# Engineering a nanobody against a bacterial nucleotidyltransferase domain-containing protein

Target, a bacterial nucleotidyltransferase domain-containing protein: MKRIEDIDTGLKPQVIAAIRGVLLEYPEIESAILYGSRATGQWRRASDIDLTLTGKSLTYARLCEIDYELDELLLPWKIDLSILHQIKNPELVRRIEIDGVLLYEAHTKDETVTPSVSGNTS

Starting nanobody, numbered sequentially along the chain: QVQLQESGGGLVQPGGSLRLSCAASGSISIILLMGWYRQPPGKQREWVATINYLLRPFYADSVKGRFAISRDNAKNTVYLQMNDLKPEDTAVYYCNALQGEDFSWGQGTQVTVSS

All structures and binding effects described here are predicted by computation, not measured in the laboratory.

## Step 1. Position 32

The starting nanobody is the reference, the best design so far, against which a mutation is judged. The first mutation puts tryptophan in place of Leu32, a CDR1 residue resting against target Pro76. With this substitution, affinity for the target will probably decrease. No reliable binding arrangement emerges, perhaps because the broad indole ring is too large for this spot. Leu32 stays.

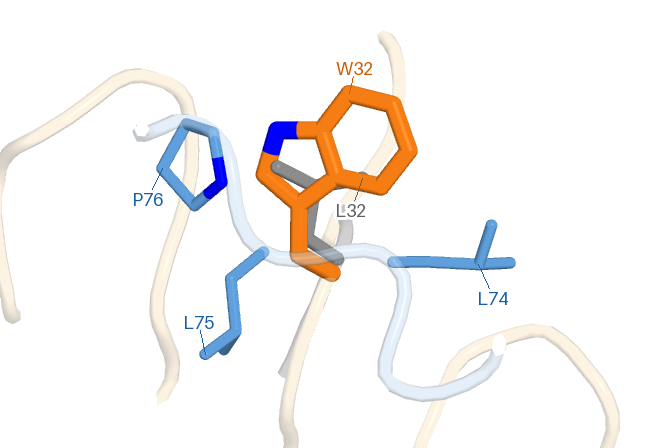
Tryptophan in place of Leu32 near target Leu74, Leu75 and Pro76, with the old side chain gray, the new one orange and target residues blue. Dashes in these pictures mark polar contacts in a single prediction; the discussion ignores those that don't recur across predictions.

## Step 2. Position 54

CDR2 receives lysine in place of Leu54, which lies against target Leu74. In comparison to the reference, the binder carrying lysine shows essentially no change in predicted affinity. The lysine still touches Leu74 and adds a salt bridge to target Glu72. The cost of taking the charged groups out of water may cancel what their pairing gains. The reference is unchanged.

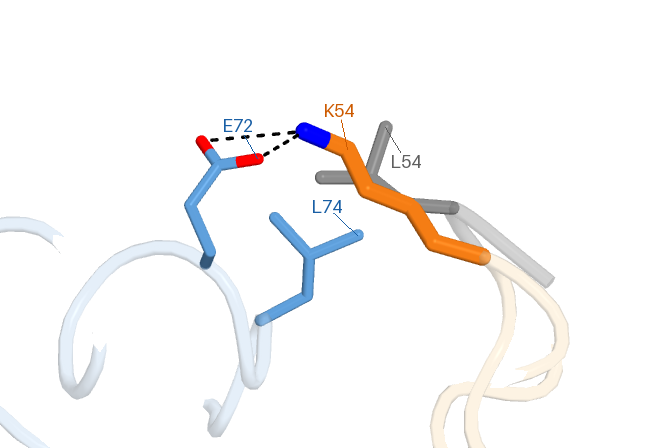
Lysine in place of Leu54, with target Glu72 and Leu74.

## Step 3. Position 50

Next comes aspartate in place of Thr50, a CDR2 residue in contact with target Gln14. Relative to the reference, this mutation is predicted to make the nanobody a much poorer binder. The complex cannot be modelled with confidence. Binder Tyr37, Trp47, Asn96 and Phe103 also gather around Gln14, so the site is probably too sheltered for a charge without a partner. Thr50 is kept.

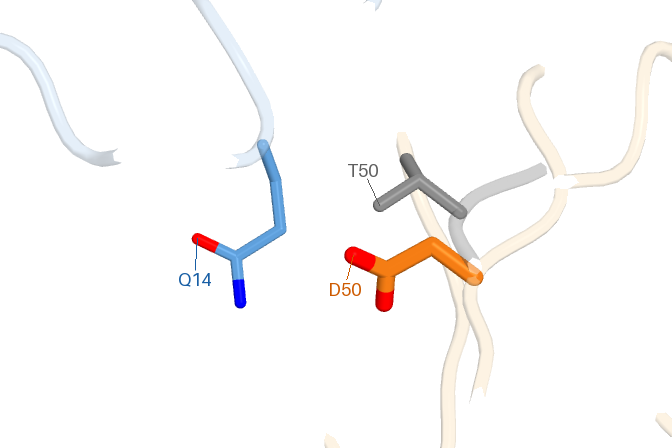
Aspartate in place of Thr50, beside target Gln14.

## Step 4. Position 58

This step puts threonine in place of Phe58, whose ring extends from CDR2 onto the target's helical residues Ala18 and Leu73. In the event of this exchange, affinity will probably fall sharply. The variant has no dependable docked structure. A short, polar side chain presumably cannot cover the nonpolar patch as the ring does, and Phe58 remains.

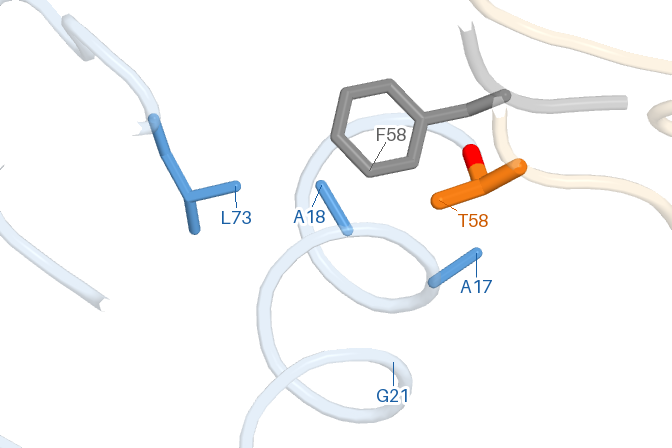
Threonine in place of Phe58, with target Ala17, Ala18, Gly21 and Leu73.

## Step 5. Position 52

The mutation is arginine in place of Asn52, a CDR2 residue that only grazes target Glu72 and Leu73. Compared with the reference, the binder carrying arginine shows a large loss of predicted affinity. Its position on the target is uncertain. Although an acidic residue is close, the long, charged side chain may be forced into largely hydrophobic surroundings. Light contact need not mean spare room, and Asn52 is retained.

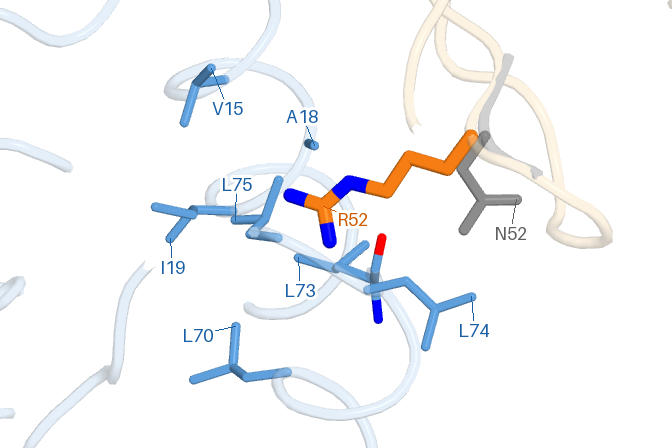
Arginine in place of Asn52, laid onto the earlier design's pose near target Val15, Ala18, Leu73 and Leu75.

## Step 6. Positions 52 and 102

Two mutations enter together: isoleucine in place of Asn52, at the edge of target Glu72 and Leu73, and asparagine in place of Asp102, which forms a salt bridge from CDR3 to target Arg45. Relative to the reference, the pair is expected to make a far poorer binder. No convincing complex results. Isoleucine gives up a polar amide and asparagine gives up a negative charge, but their effects cannot be separated. Neither is adopted.

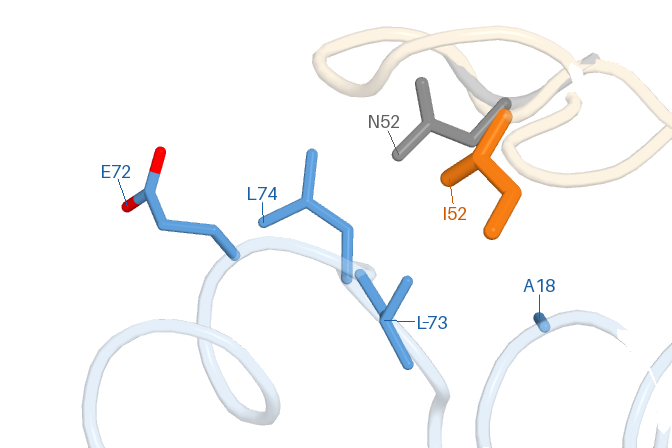
Isoleucine in place of Asn52, laid onto the earlier design's pose near target Ala18, Glu72, Leu73 and Leu74.

## Step 7. Position 54

Here the nanobody has isoleucine in place of Leu54, the CDR2 neighbor of target Leu74. With this mutation, affinity will probably drop. The binding mode is left unresolved. Since lysine is tolerated, the likely difficulty is shape: isoleucine branches right beside the backbone, whereas leucine and lysine do not. The reference keeps leucine.

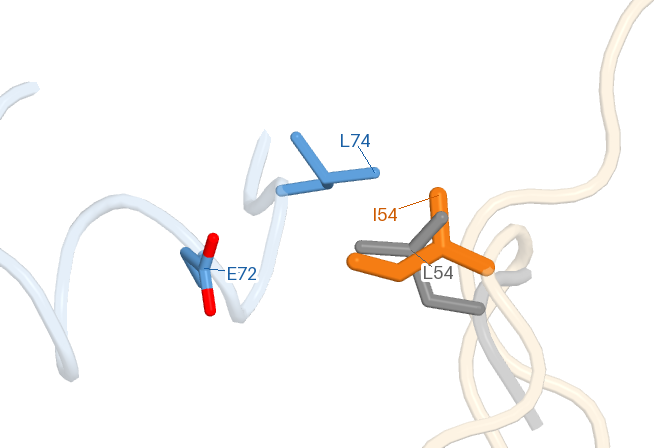
Isoleucine in place of Leu54, with target Glu72 and Leu74.

## Step 8. Position 98

CDR3 takes methionine in place of Leu98, which nestles against Pro76 and Trp77 in a target loop. In comparison to the reference, the binder carrying methionine shows a loss of computed affinity. It has no trustworthy placement on the target. Both residues are hydrophobic, but the compact leucine may fit these rings better than a longer, more flexible chain. Leu98 stays.

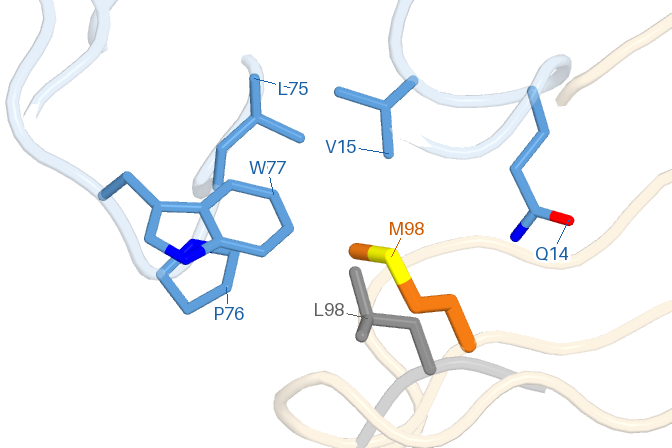
Methionine in place of Leu98, near target Leu75, Pro76 and Trp77.

## Step 9. Position 103

The mutation is tyrosine in place of Phe103, a CDR3 residue touching target Lys12, Gln14, Val15 and Trp77. Relative to the reference, tyrosine is predicted to make the nanobody a better binder. The new ring keeps steady contact only with Lys12, while binder Glu101 gains a salt bridge to target Arg45. A small adjustment of CDR3 may be responsible, though the ring's own contacts do not explain the gain. This variant becomes the reference.

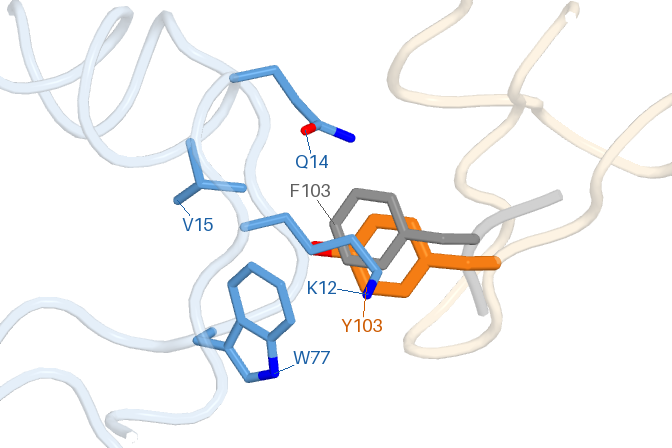
Tyrosine in place of Phe103, with target Lys12, Gln14, Val15 and Trp77.

## Step 10. Position 54

The reference, now carrying Tyr103, receives tyrosine in place of Leu54, the CDR2 contact for target Leu74. In the event of this mutation, affinity will probably decrease greatly. No well-defined complex is obtained. Taken with the lysine and isoleucine results, this suggests a site that accepts a pliable side chain but neither early branching nor a rigid ring. The mutation is dropped.

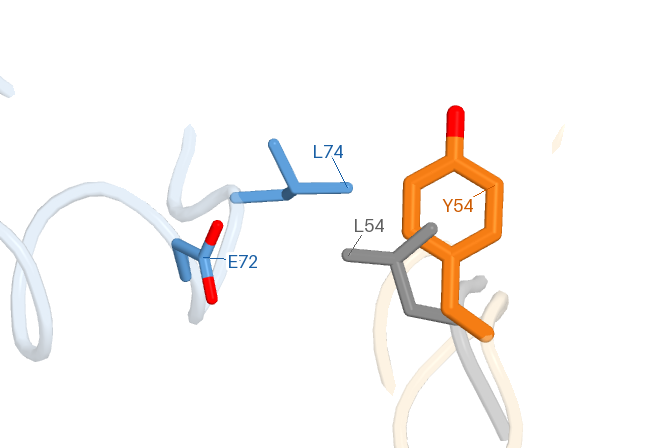
Tyrosine in place of Leu54, with target Glu72 and Leu74.

## Step 11. Position 56

This step puts phenylalanine in place of Arg56, a CDR2 residue that forms salt bridges with target Glu25 and Glu69. Compared with the reference, the binder carrying phenylalanine shows a steep loss of predicted affinity. The model cannot place it securely. A nonpolar ring offers neither charge nor hydrogen bonds, which probably makes it a poor match for this acidic patch. Arg56 is kept.

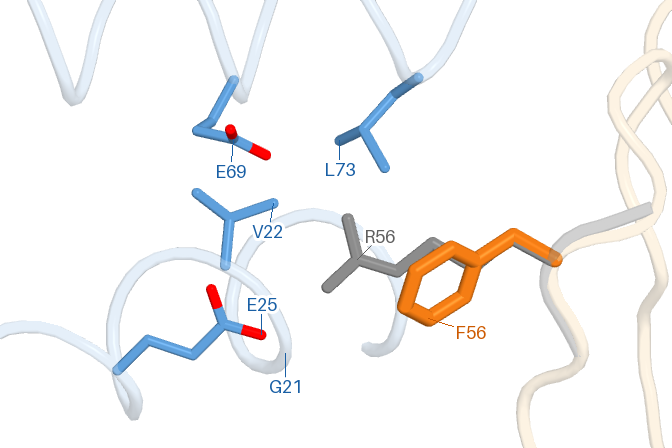
Phenylalanine in place of Arg56, laid onto the earlier design's pose near target Gly21, Glu25 and Glu69.

## Step 12. Position 101

CDR3 receives tyrosine in place of Glu101, which pairs with target Arg45 and lies against Ala46, Pro76 and Trp77. Relative to the reference, this mutation is expected to make the nanobody a much better binder. The salt bridge goes, and the ring packs against all of these residues. An aromatic face probably suits the mostly nonpolar surface better than a carboxylate, while binder Asp102 remains to pair with Arg45. The new reference carries Tyr101 and Tyr103.

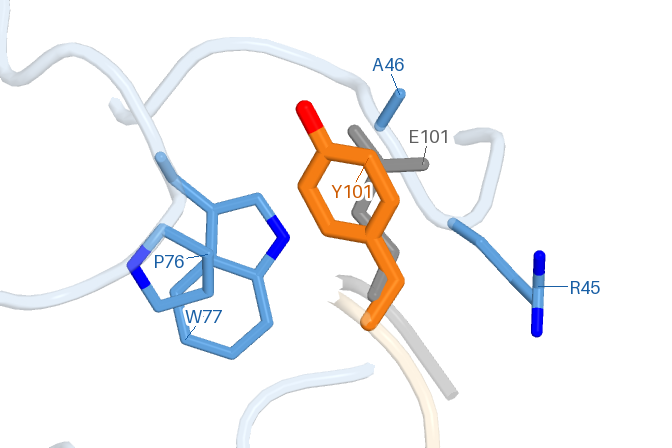
Tyrosine in place of Glu101, with target Arg45, Ala46, Pro76 and Trp77.

## Step 13. Position 103

The mutation is asparagine in place of Tyr103, the CDR3 residue resting on target Lys12. With this change, affinity will probably decline. Asparagine still reaches Lys12 and hydrogen-bonds to target Gln14. Elsewhere, binder Leu33 gains contact with Gln14 and binder Tyr37 bonds to its backbone, while binder Trp47 leaves target Pro13. The extra hydrogen bonds apparently do not compensate for the lost aromatic surface, so Tyr103 stays.

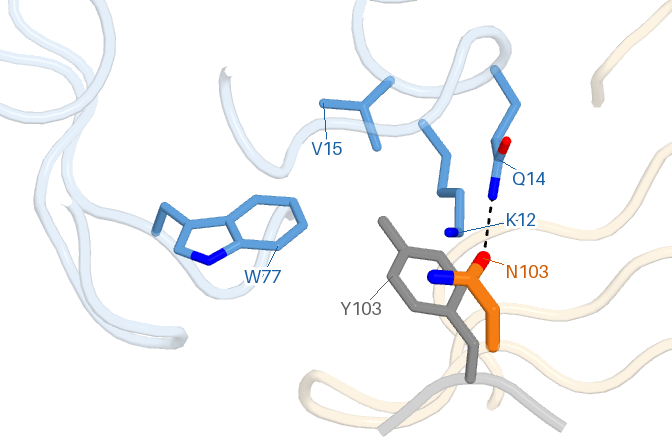
Asparagine in place of Tyr103, with target Lys12, Gln14, Val15 and Trp77.

## Step 14. Position 101

Next is phenylalanine in place of Tyr101, the CDR3 ring lying on target Arg45, Ala46, Pro76 and Trp77. In comparison to the reference, the binder carrying phenylalanine shows about the same predicted affinity. It loses the packing with Arg45 and keeps the rest. This suggests that the ring supplies most of the benefit and the hydroxyl little. The reference retains tyrosine.

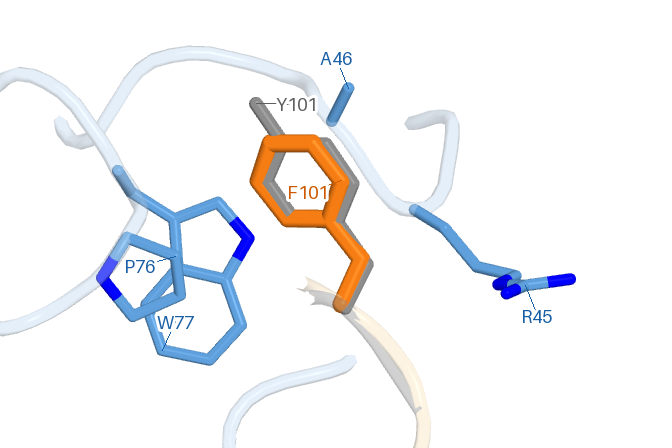
Phenylalanine in place of Tyr101, with target Arg45, Ala46, Pro76 and Trp77.

## Step 15. Position 59

CDR2 takes leucine in place of Tyr59, which has no consistent contact with the target. Relative to the reference, this mutation is predicted to give a roughly equivalent binder. Leucine makes no lasting contact either, so the position probably contributes little to the interface. Tyr59 is left in place.

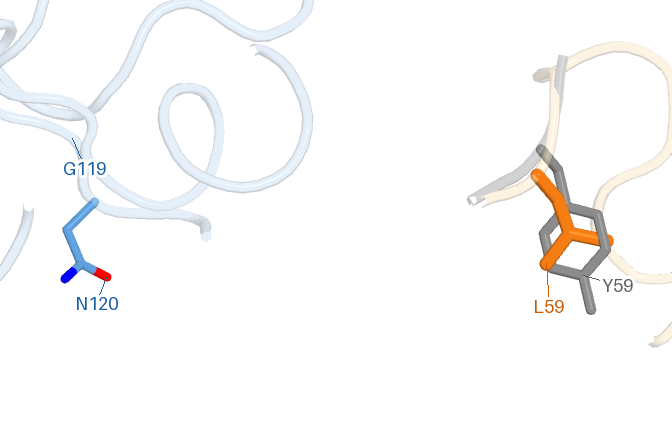
Leucine in place of Tyr59, with target Gly119 and Asn120.

## Step 16. Position 101

This step puts tryptophan in place of Tyr101, the CDR3 residue covering target Arg45, Ala46, Pro76 and Trp77. In the event of this mutation, affinity will probably decrease. Tryptophan touches the same residues, so the contacts alone do not account for the loss. Its fused rings may fit less comfortably than the single ring of tyrosine or phenylalanine. Tyr101 remains.

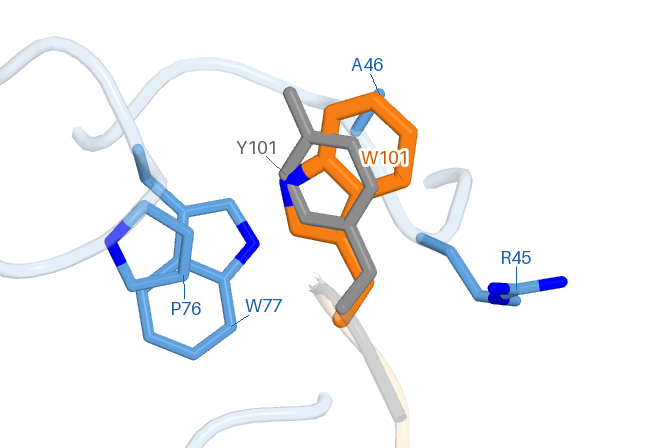
Tryptophan in place of Tyr101, with target Arg45, Ala46, Pro76 and Trp77.

## Step 17. Position 102

The mutation is proline in place of Asp102, the CDR3 salt-bridge partner of target Arg45. Compared with the reference, the binder carrying proline shows a large loss of computed affinity. No credible bound structure is found. Proline removes the charge and also constrains the backbone between binder Tyr101 and Tyr103, and either effect could be responsible. Asp102 is kept.

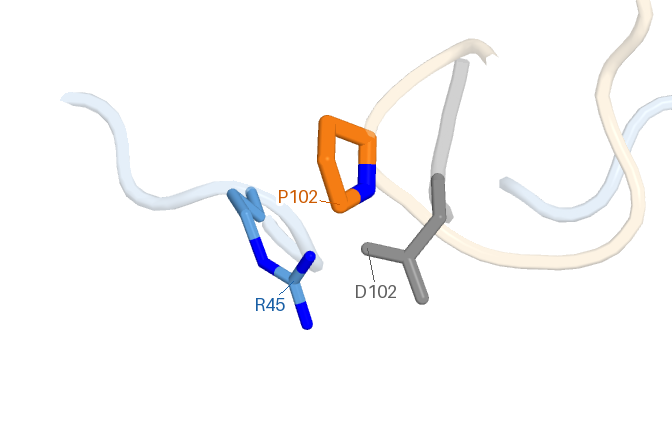
Proline in place of Asp102, laid onto the earlier design's pose near target Arg45.

## Step 18. Positions 32 and 54

This step combines alanine in place of Leu32, the CDR1 contact for target Pro76, with lysine in place of Leu54, the CDR2 contact for target Leu74. Relative to the reference, the pair is predicted to make the nanobody a better binder. Ala32 only brushes Leu74 and Pro76, while Lys54 touches Leu74 and forms a salt bridge with target Glu72. Binder Leu33 gains contact with target Gln14 and Val15, and binder Tyr53 with Leu74.

A smaller residue at position 32 may let these loops settle closer. However, alanine is not tested alone, and lysine's neutral result in step 2 comes from an earlier design, so the credit belongs to the pair. Both mutations join the reference.

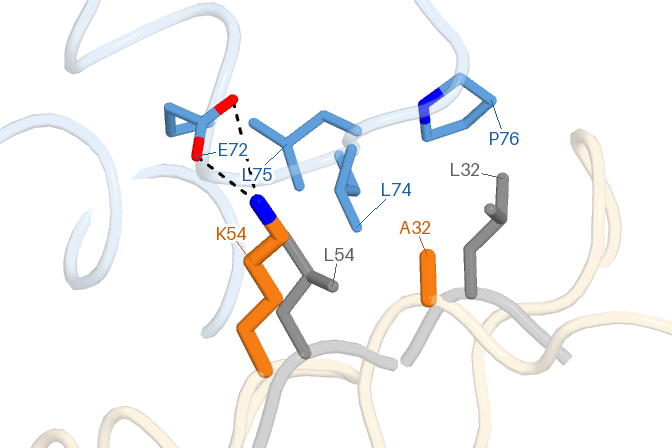
Lysine in place of Leu54 and alanine in place of Leu32, with target Glu72, Leu74, Leu75 and Pro76.

## Step 19. Position 58

CDR2 receives tyrosine in place of Phe58, which now touches target Ala18, Gly21 and Leu73. With this mutation, affinity will probably fall. The ring keeps Ala18 and Gly21 but trades Leu73 for target Ala17. Binder Asn52 loses a hydrogen bond to the Leu73 backbone, and binder Leu98 loses contact with target Pro76. The added hydroxyl seems to displace the ring and disturb packing farther away. Phe58 stays.

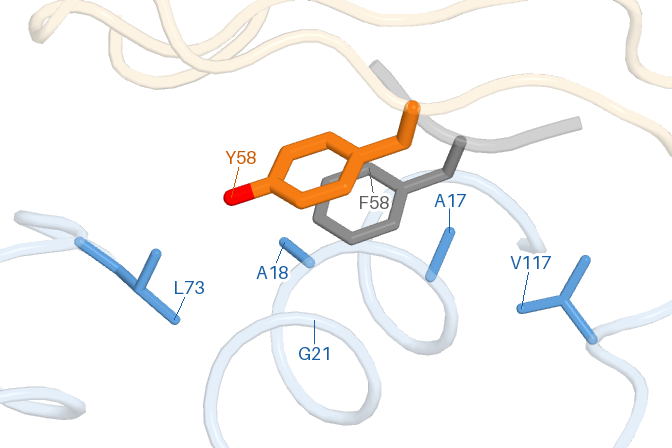
Tyrosine in place of Phe58, with target Ala17, Ala18, Gly21 and Leu73.

## The resulting design

The best design is the reference from step 18, carrying Ala32, Lys54, Tyr101 and Tyr103. It is predicted to bind far better than the starting nanobody, and its interface is modelled with confidence.

Final nanobody: QVQLQESGGGLVQPGGSLRLSCAASGSISIIALMGWYRQPPGKQREWVATINYKLRPFYADSVKGRFAISRDNAKNTVYLQMNDLKPEDTAVYYCNALQGYDYSWGQGTQVTVSS

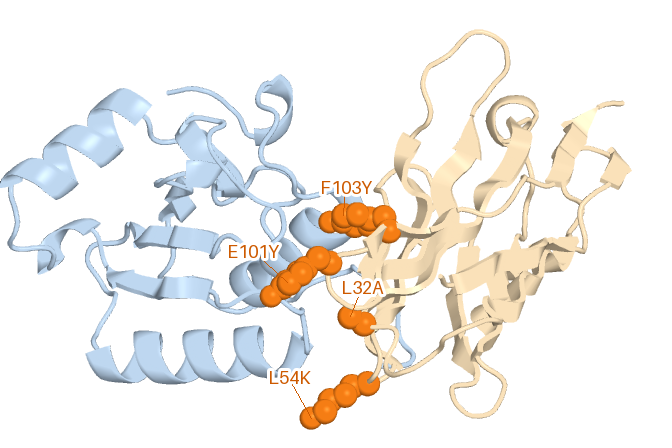
The whole final complex, with the target pale blue, the binder pale orange and the side chains that differ from the start as orange spheres.

## What the target wants from a binder

The predictions favor a close, uncharged surround for target Gln14. In the final complex, binder Tyr37 and Asn96 hydrogen-bond to it, while Leu33, Trp47, Thr50 and Tyr103 pack around it. Tyrosine is the preferred residue tried at 103, where it also bonds to the backbone of target Lys12.

On target Pro76 and Trp77, the predictions favor leucine at binder position 98 and a single aromatic ring at 101, with Asp102 pairing with target Arg45. Target Ala18 and Leu73 are best served by binder Phe58, with Asn52 bonding to the Leu73 backbone. Near target Glu72 and Leu74, leucine or lysine suits position 54, and lysine together with alanine at 32 is favored. Arginine is preferred to phenylalanine at 56, although it ends up bonding to the backbone of target Gly21 rather than to its original glutamate partners.

The predictions argue against tryptophan at binder position 32 or 101, aspartate at 50, arginine at 52, isoleucine or tyrosine at 54, threonine or tyrosine at 58, methionine at 98, proline at 102 and asparagine at 103. They suggest that a side chain's fit matters more here than simply adding a salt bridge or hydrogen bond.